The target is the addiction module toxin RelE from an unclassified Sphingomonas.

Target sequence: MPGLIWTASALRDLADLDTYLIEQDAGSSAVRILDSVSAAAGRLCEYPGIGRSLGENVRVWRVFGTPYVLLYTIEQEEVAIVRVLHERRNWRDDGFSRA

Starting binder: MLRIEVTPDELILEYGGRYLRIEAVEDDEVRWIAQVVFMLALIPYAGSGDLDDDEFEEVARIFDQFGERNPDDEYRRRVFERYRERLERIRRRR

Folding the sequences together gives this model.
Amino acid sequence: MPGLIWTASALRDLADLDTYLIEQDAGSSAVRILDSVSAAAGRLCEYPGIGRSLGENVRVWRVFGTPYVLLYTIEQEEVAIVRVLHERRNWRDDGFSRA
Amino acid sequence: MLRIEVTPDELILEYGGRYLRIEAVEDDEVRWIAQVVFMLALIPYAGSGDLDDDEFEEVARIFDQFGERNPDDEYRRRVFERYRERLERIRRRR
């Protein structure tokens, strides 16, 4: 049975994203981005392999119409959203920690 | 059948052989986002026409419950009201 998991780390990223956009007086953009992120996660649940592999079971999928990407894993037929990151952040080259 | 579980440890939605699980967090700032993500996941099911009246009203009760936890935060209240309005528009088209 296909499953979708929103991890605490991804939820933290969303909260940070929302806070950032509110500080920039872009609250309507925050809601629109949350809508798009939710839709993208749903698509990954249906088609888990469409994201590009980054190795170590991590894949990336771009959230259409936004500057954000979802980092996710696929284990035992479950998609787990582990991060929500801004595409201009050079996350491939940033050396960001992976647990 | 729609199955919804709202507990301190997780939010679970199960429908049509698929499930969604949202990990619970103790931080109020992150918890409200988890509730928003859960509402967003419920809206397509509500809009599909596949829910019967009892199932739809269960979704509506969940939306009401989430909004009540953040009554003093004007921004968050407006966000929850926006999603409740989307659900009400769906109800009217039923």

All structures here are computer models, so every effect on binding is a prediction rather than a measurement.

## Candidate 1: positions 22 and 30

Ile22→Phe/Val30→Trp is predicted to be strongly deleterious. Binder position 22, on the third strand, rests against target Trp6 and Leu11 with either side chain. On the first helix, Val30 touches target Leu11 and Arg12, but tryptophan keeps only Arg12. Two bulkier aromatic residues may crowd the patch around Leu11, though either could be responsible. The starting design remains the reference.

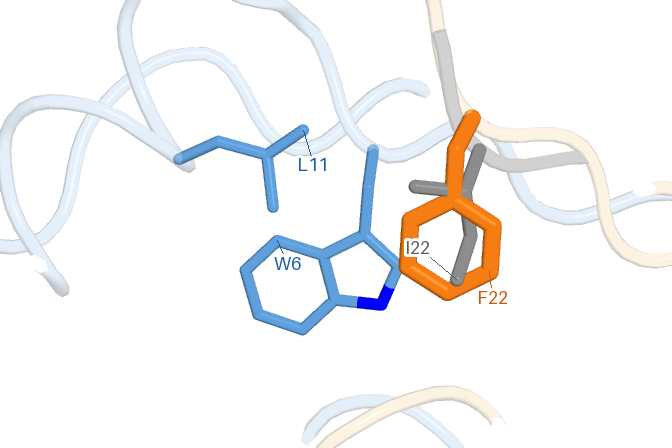
Ile22→Phe beside target Trp6 and Leu11, with the old side chain in gray, the new one in orange and target residues in blue. Here and below, any dashes link polar atoms that lie close in one sampled model; the description keeps to bonds found in a majority of the models.

## Candidate 2: positions 17 and 20

Gly17→Glu/Leu20→Val is predicted to be beneficial. Binder position 17 lies in a loop and only grazes the start of the target chain, before and after. Strand position 20 keeps its contact with target Leu4. Valine favors β-strands and might steady this one, whose backbone pairs with the target's, but the contacts offer no clear explanation. Both mutations enter the reference.

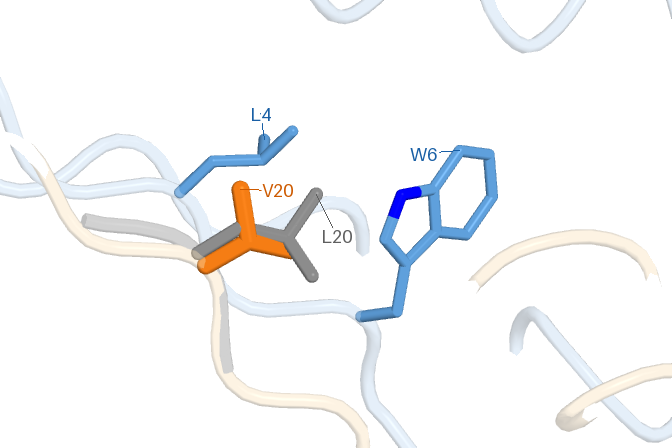
Leu20→Val with target Leu4 and Trp6.

## Candidate 3: positions 29 and 32

The prediction for Glu29→Lys/Trp32→Phe is beneficial. Both sit on the binder's first helix. Lys29 brushes target Ala15 and Thr19, while Phe32 has much less contact with target Asp18 than tryptophan did. Elsewhere, binder Tyr75 gains target Val31, and binder Ala34 loosens from target Leu11.

Trading a negative charge for a positive one may suit this acidic stretch of the target, although the mutations' contributions cannot be separated. Both are carried forward.

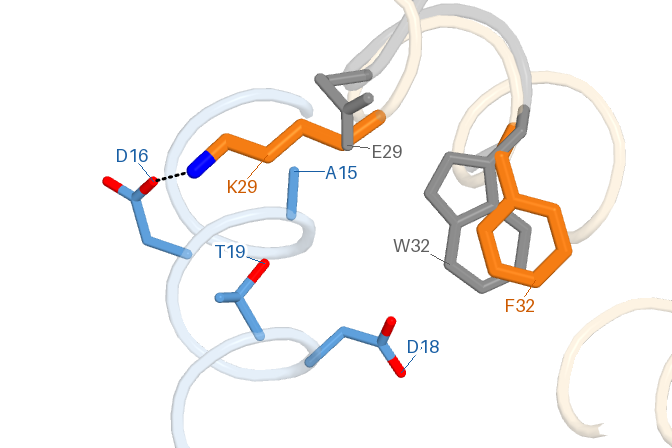
Glu29→Lys/Trp32→Phe with target Ala15, Asp16, Asp18 and Thr19.

## Candidate 4: positions 29 and 75

Lys29→Gln/Tyr75→Phe is expected to be strongly deleterious. Gln29 settles against target Ala15 and hydrogen-bonds to Thr19, but gives up the positive charge. On the binder's third helix, Tyr75 hydrogen-bonds to target Asp18 and touches Ile22, Gly27 and Val31. Phenylalanine, lacking the hydroxyl, keeps only Ile22 and Gly27.

The salt bridge to target Asp35 also passes from binder Arg82 to Arg86. Leaving Asp18 without its partner is a plausible cost, and the reference stands.

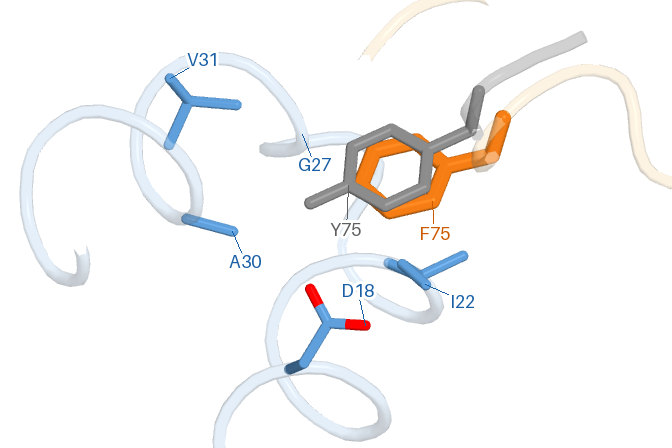
Tyr75→Phe with target Asp18, Ile22, Gly27 and Val31.

## Candidate 5: positions 37 and 47

Val37→Met/Gly47→Arg comes out as deleterious in the prediction. On the binder's first helix, Val37 leans on target Trp6, and methionine extends to Leu14 and Ser38 as well. Position 47 stays clear of the target. Binder Arg86 gains a salt bridge to target Asp35, but binder Tyr19 loses its backbone hydrogen bond and contact with target Pro2. That fraying may outweigh the gains, and neither mutation is kept.

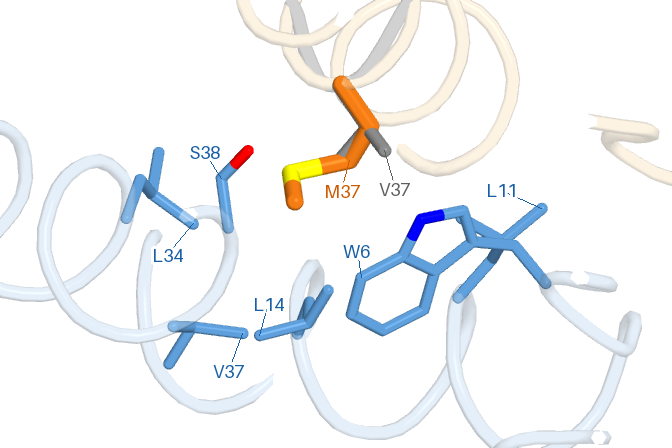
Val37→Met with target Trp6, Leu14 and Ser38.

## Candidate 6: positions 25 and 32

Val25→Ile/Phe32→Met is predicted to be deleterious. Binder loop position 25 skims target Ala8 and Arg12 either way, while Met32 loses the faint contact with target Asp18. Binder Lys29 now forms a salt bridge with Asp18, and binder Ala34 regains target Leu11. However, binder Ile33 leaves target Leu34 and the bridge from binder Arg82 to target Asp35 breaks, which may be the greater cost. The reference is unchanged.

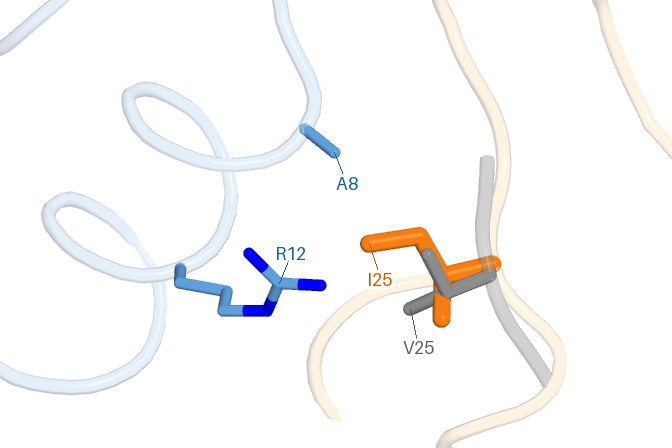
Val25→Ile near target Ala8 and Arg12.

## Candidate 7: positions 47 and 75

For Gly47→Arg/Tyr75→Arg, the predicted effect is deleterious. Binder Arg47 again makes no lasting contact. Binder Arg75 forms a salt bridge with target Asp18, touches Ile22 and hydrogen-bonds to the Gly27 backbone, but loses Val31. Arginine may replace tyrosine's polar role without matching the fit of its ring. Since Gly47→Arg was also in Candidate 5, it could share the blame. Both mutations are dropped.

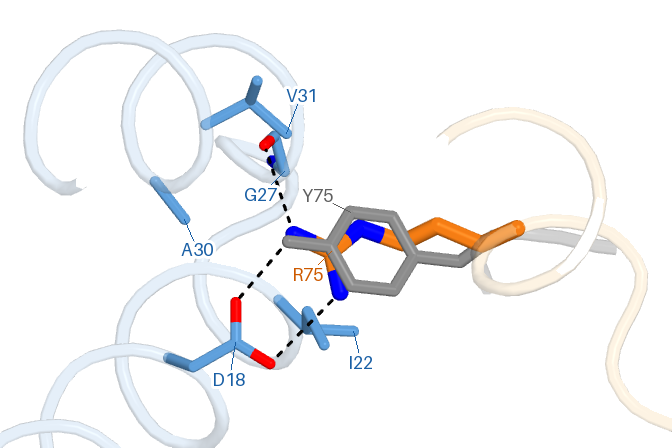
Tyr75→Arg with target Asp18, Ile22, Gly27 and Val31.

## Candidate 8: positions 21 and 23

Arg21→Asp/Glu23→Val is modeled as strongly deleterious. In the reference, binder Arg21 makes backbone hydrogen bonds with target Leu4 and Trp6 and lies against Ile5. Binder Glu23 continues the pairing at Trp6, touches Thr7 and Ala8, and hydrogen-bonds to the Ala8 backbone.

Asp21 keeps only the bond to Leu4, and Val23 hardly reaches the target. Binder Tyr19 and Val20 also let go of target Pro2 and Leu4, respectively. Aspartate is a poor strand former and may contribute to this unzipping. The reference stays.

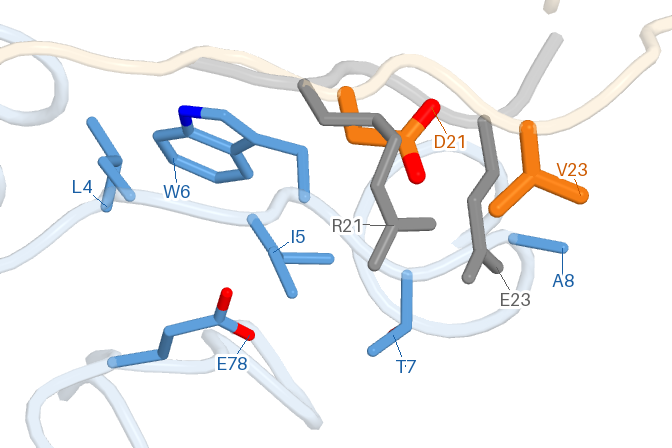
Arg21→Asp/Glu23→Val along target Leu4 to Ala8, with Glu78.

## Candidate 9: positions 17 and 37

Glu17→Trp/Val37→Asp is predicted to be strongly deleterious. The model cannot place the binder reliably, so the new contacts are unknown. In the reference, binder Glu17 is peripheral, whereas binder Val37 sits against target Trp6. Burying a charge in that hydrophobic spot seems the likelier problem, and the pair is set aside.

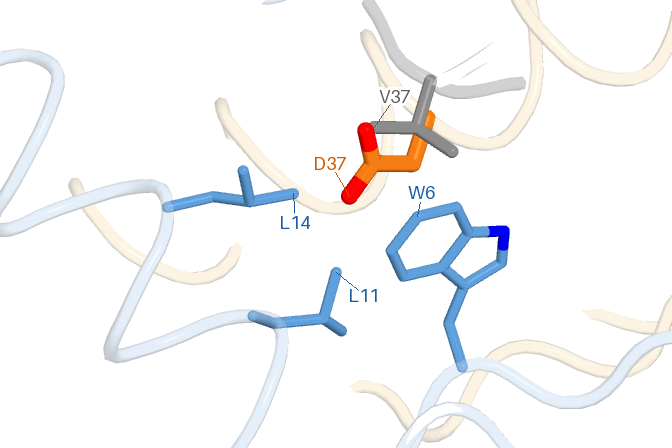
Val37→Asp with target Trp6, Leu11 and Leu14.

## Candidate 10: positions 19 and 33

A strongly deleterious effect is predicted for Tyr19→Leu/Ile33→Phe. Binder Tyr19 pairs its backbone with target Pro2 and Leu4, covers Pro2, Gly3 and Glu78, and hydrogen-bonds to Glu78. Leucine retains only the backbone bond to Leu4.

On the binder's first helix, Phe33 meets the same target residues as isoleucine: Leu14, Ala15, Asp18 and Leu34. The visible damage is therefore at position 19, though the new ring could also fit poorly. Neither mutation is retained.

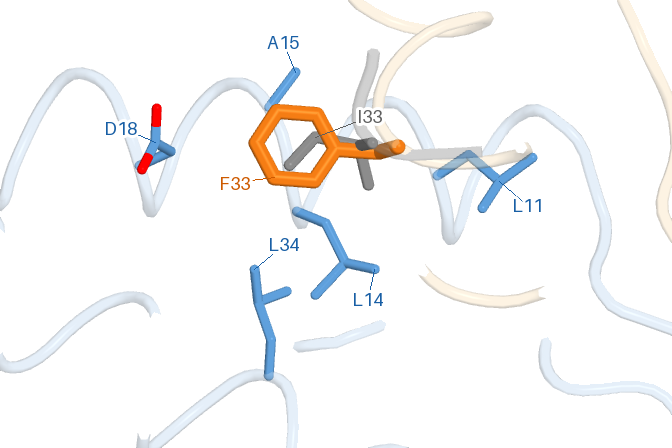
Ile33→Phe among target Leu14, Ala15, Asp18 and Leu34.

## Candidate 11: positions 23 and 40

Glu23→Met/Leu40→Tyr is strongly deleterious in the prediction. Binder Met23 preserves the strand pairing but loses the hydrogen bond to target Ala8. A carboxylate suits that spot, probably because backbone NH groups are exposed at the start of the target helix.

On the binder's first helix, Tyr40 keeps target Asp35 and Ser38 but trades Leu34 for Ala39, while binder Val36 picks up Leu34. Either mutation could matter, and the reference holds.

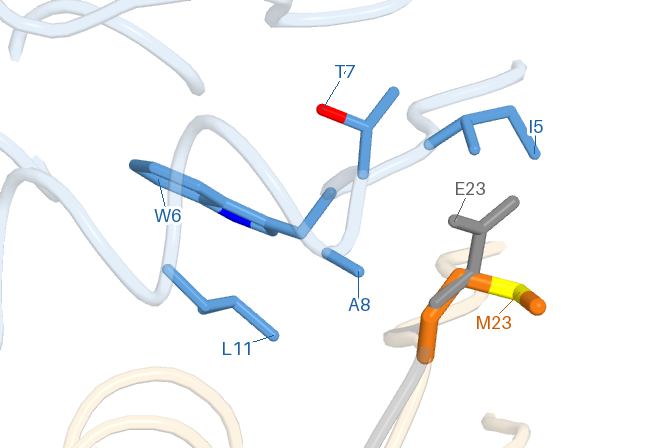
Glu23→Met with target Trp6, Thr7 and Ala8.

## Candidate 12: positions 21 and 23

Arg21→Leu/Glu23→Lys is predicted to be deleterious. Binder Leu21 reproduces arginine's backbone bonds and its contact with target Ile5. Binder Lys23 still pairs with target Trp6 but loses Thr7 and Ala8, and binder Tyr19 eases away from target Pro2. Like valine and methionine, lysine cannot accept a side-chain hydrogen bond from Ala8, which suggests that the glutamate matters. The reference is kept.

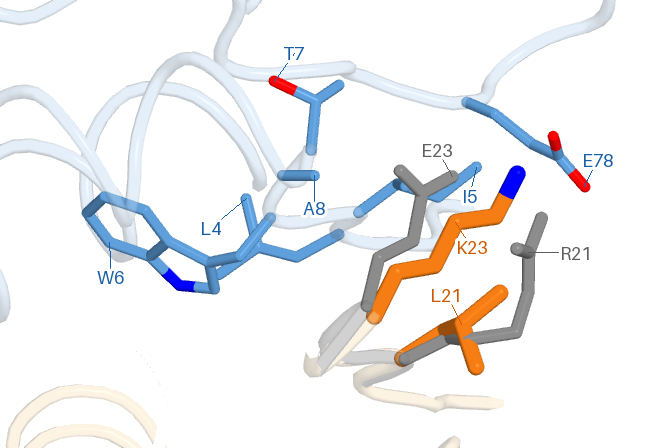
Arg21→Leu/Glu23→Lys along target Leu4 to Ala8, with Glu78.

## Candidate 13: positions 82 and 86

The predicted effect of Arg82→His/Arg86→Lys is neutral. On the binder's third helix, His82 still touches target Val31 but gives up the salt bridge to target Asp35, which Lys86 takes over. Binder Tyr75 slips off Val31. Asp35 appears to accept a positive partner from either turn of the helix. With no clear gain, the reference remains.

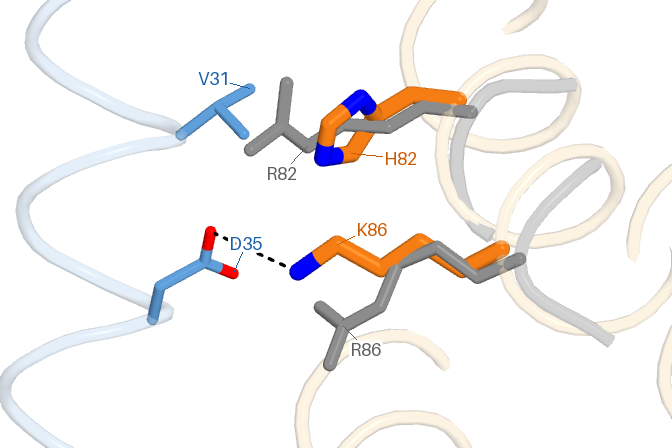
Arg82→His/Arg86→Lys with target Val31 and Asp35.

## Candidate 14: positions 34 and 75

Ala34→Leu/Tyr75→Val is expected to be strongly deleterious. No trustworthy binding arrangement emerges, leaving only the old contacts to reason from. Valine at binder position 75 has neither tyrosine's reach nor its hydroxyl for target Asp18. Binder Ala34 just skirts target Leu11, and leucine may be too large there. Both are discarded.

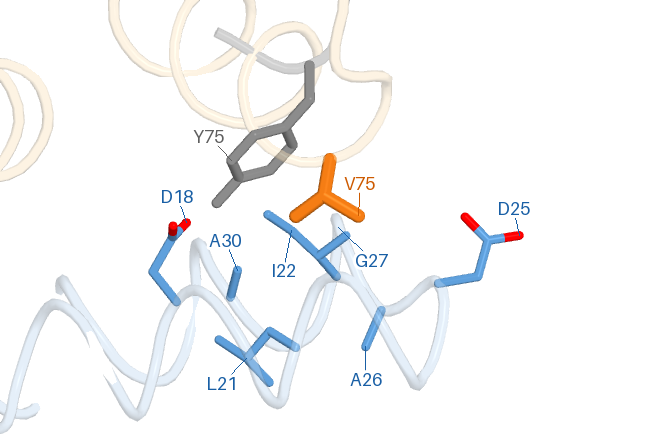
Tyr75→Val with target Asp18, Leu21, Ile22 and Gly27.

## Candidate 15: positions 21 and 79

Modeling rates Arg21→Trp/Val79→Ile as deleterious. Binder Trp21 keeps the backbone bonds to target Leu4 and Trp6 and the contact with Ile5. On the binder's third helix, Ile79 presses more firmly against target Val31, while binder Tyr75 loses it. This near-even exchange does little to explain the outcome, and the reference is unchanged.

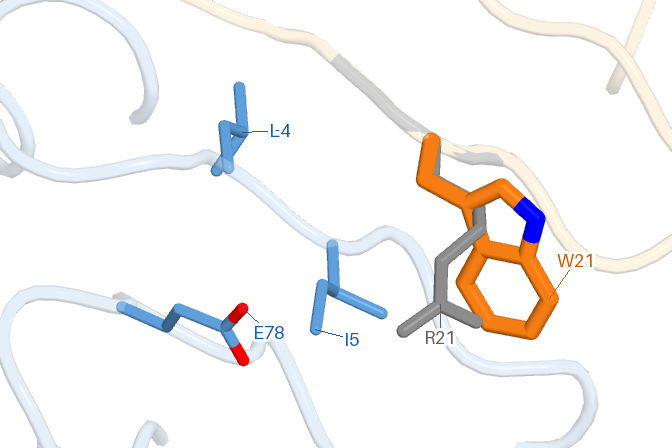
Arg21→Trp with target Leu4, Ile5 and Glu78.

## Candidate 16: positions 19 and 21

Tyr19→His/Arg21→Tyr is predicted to be deleterious. Binder His19 keeps target Gly3 and the hydrogen bonds to Leu4 and Glu78 but, like leucine, loses Pro2. Binder Tyr21 makes the same contacts as arginine. The shortened strand pairing may be the cost, although every candidate replacing Arg21 so far has fared worse, so its long, charged side chain may also help. Neither mutation is adopted.

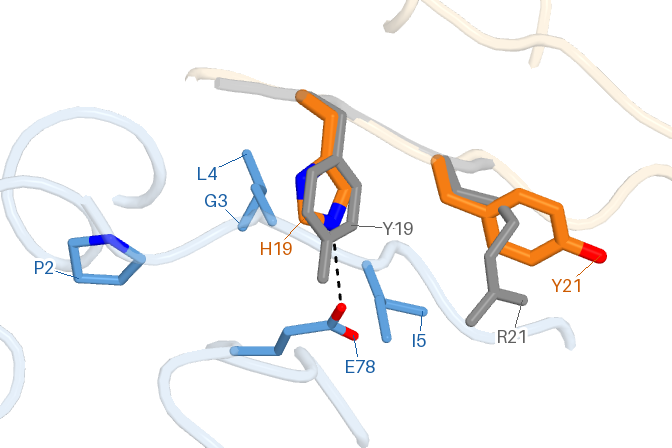
Tyr19→His/Arg21→Tyr along target Pro2 to Ile5, with Glu78.

## Candidate 17: positions 25 and 37

Val25→Ser/Val37→Phe is predicted to be neutral. Binder Ser25 gives up the light touch on target Ala8 and Arg12. Binder Phe37 spreads from target Trp6 to Leu14, Leu34, Val37 and Ser38, while binder Tyr19 loosens from target Pro2 and binder Leu40 from target Asp35. There seems to be room for a large hydrophobic residue at position 37, with gains and losses perhaps canceling. The reference stays.

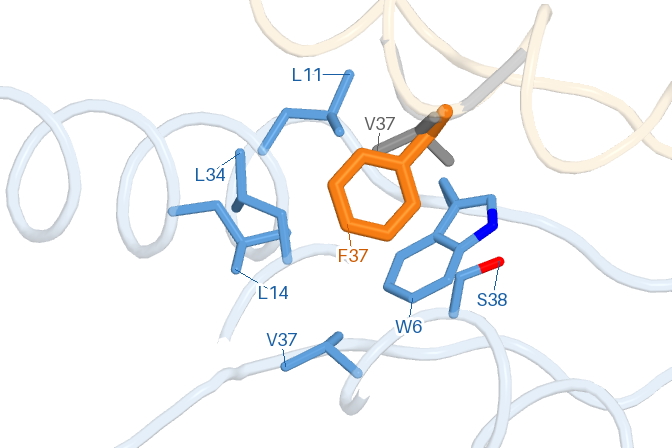
Val37→Phe among target Trp6, Leu14, Leu34, Val37 and Ser38.

## What the target wants

The best design is Candidate 3, carrying Gly17→Glu/Leu20→Val/Glu29→Lys/Trp32→Phe. It is predicted to bind far better than the starting design, and its interface is modeled with confidence.

Final binder: MLRIEVTPDELILEYGERYVRIEAVEDDKVRFIAQVVFMLALIPYAGSGDLDDDEFEEVARIFDQFGERNPDDEYRRRVFERYRERLERIRRRR

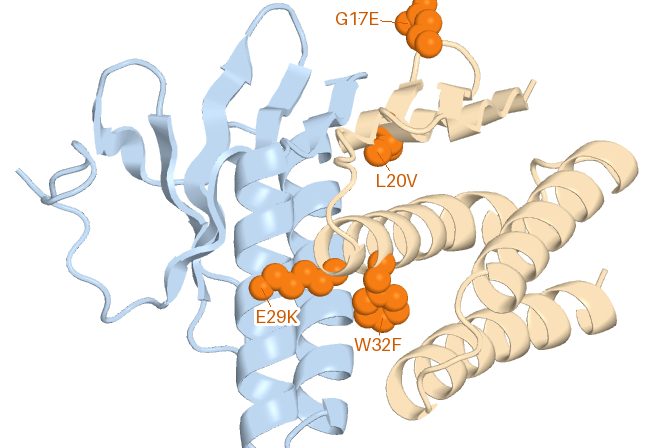
The whole final complex, with the target in pale blue, the binder in pale orange and side chains that differ from the start as orange spheres.

Because mutations were made in pairs, preferences at single positions are inferences. The predictions favor an intact binder strand, positions 19 to 23, paired with target Pro2 to Trp6. Tyr19 holds one end by target Glu78, and Glu23 holds the other at the Ala8 backbone. Between them, the preferred binder residues are Val20, Arg21 and Ile22.

On the binder's first helix, they favor aliphatic Val30, Ile33 and Leu40 against the target's hydrophobic face, including Leu11, Leu14 and Leu34. Binder position 37 suits valine or phenylalanine beside target Trp6, and Lys29 with Phe32 suits the acidic rim.

On the third helix, the models prefer binder Tyr75, whose ring covers target Ile22 while its hydroxyl reaches Asp18. Target Asp35 takes a hydrogen bond from binder Tyr83 and a positive partner from position 82 or 86.

The predictions argue against fraying the paired strand, replacing the binder's Tyr19, Glu23 or Tyr75, crowding target Leu11 with aromatics, and putting a charge against target Trp6.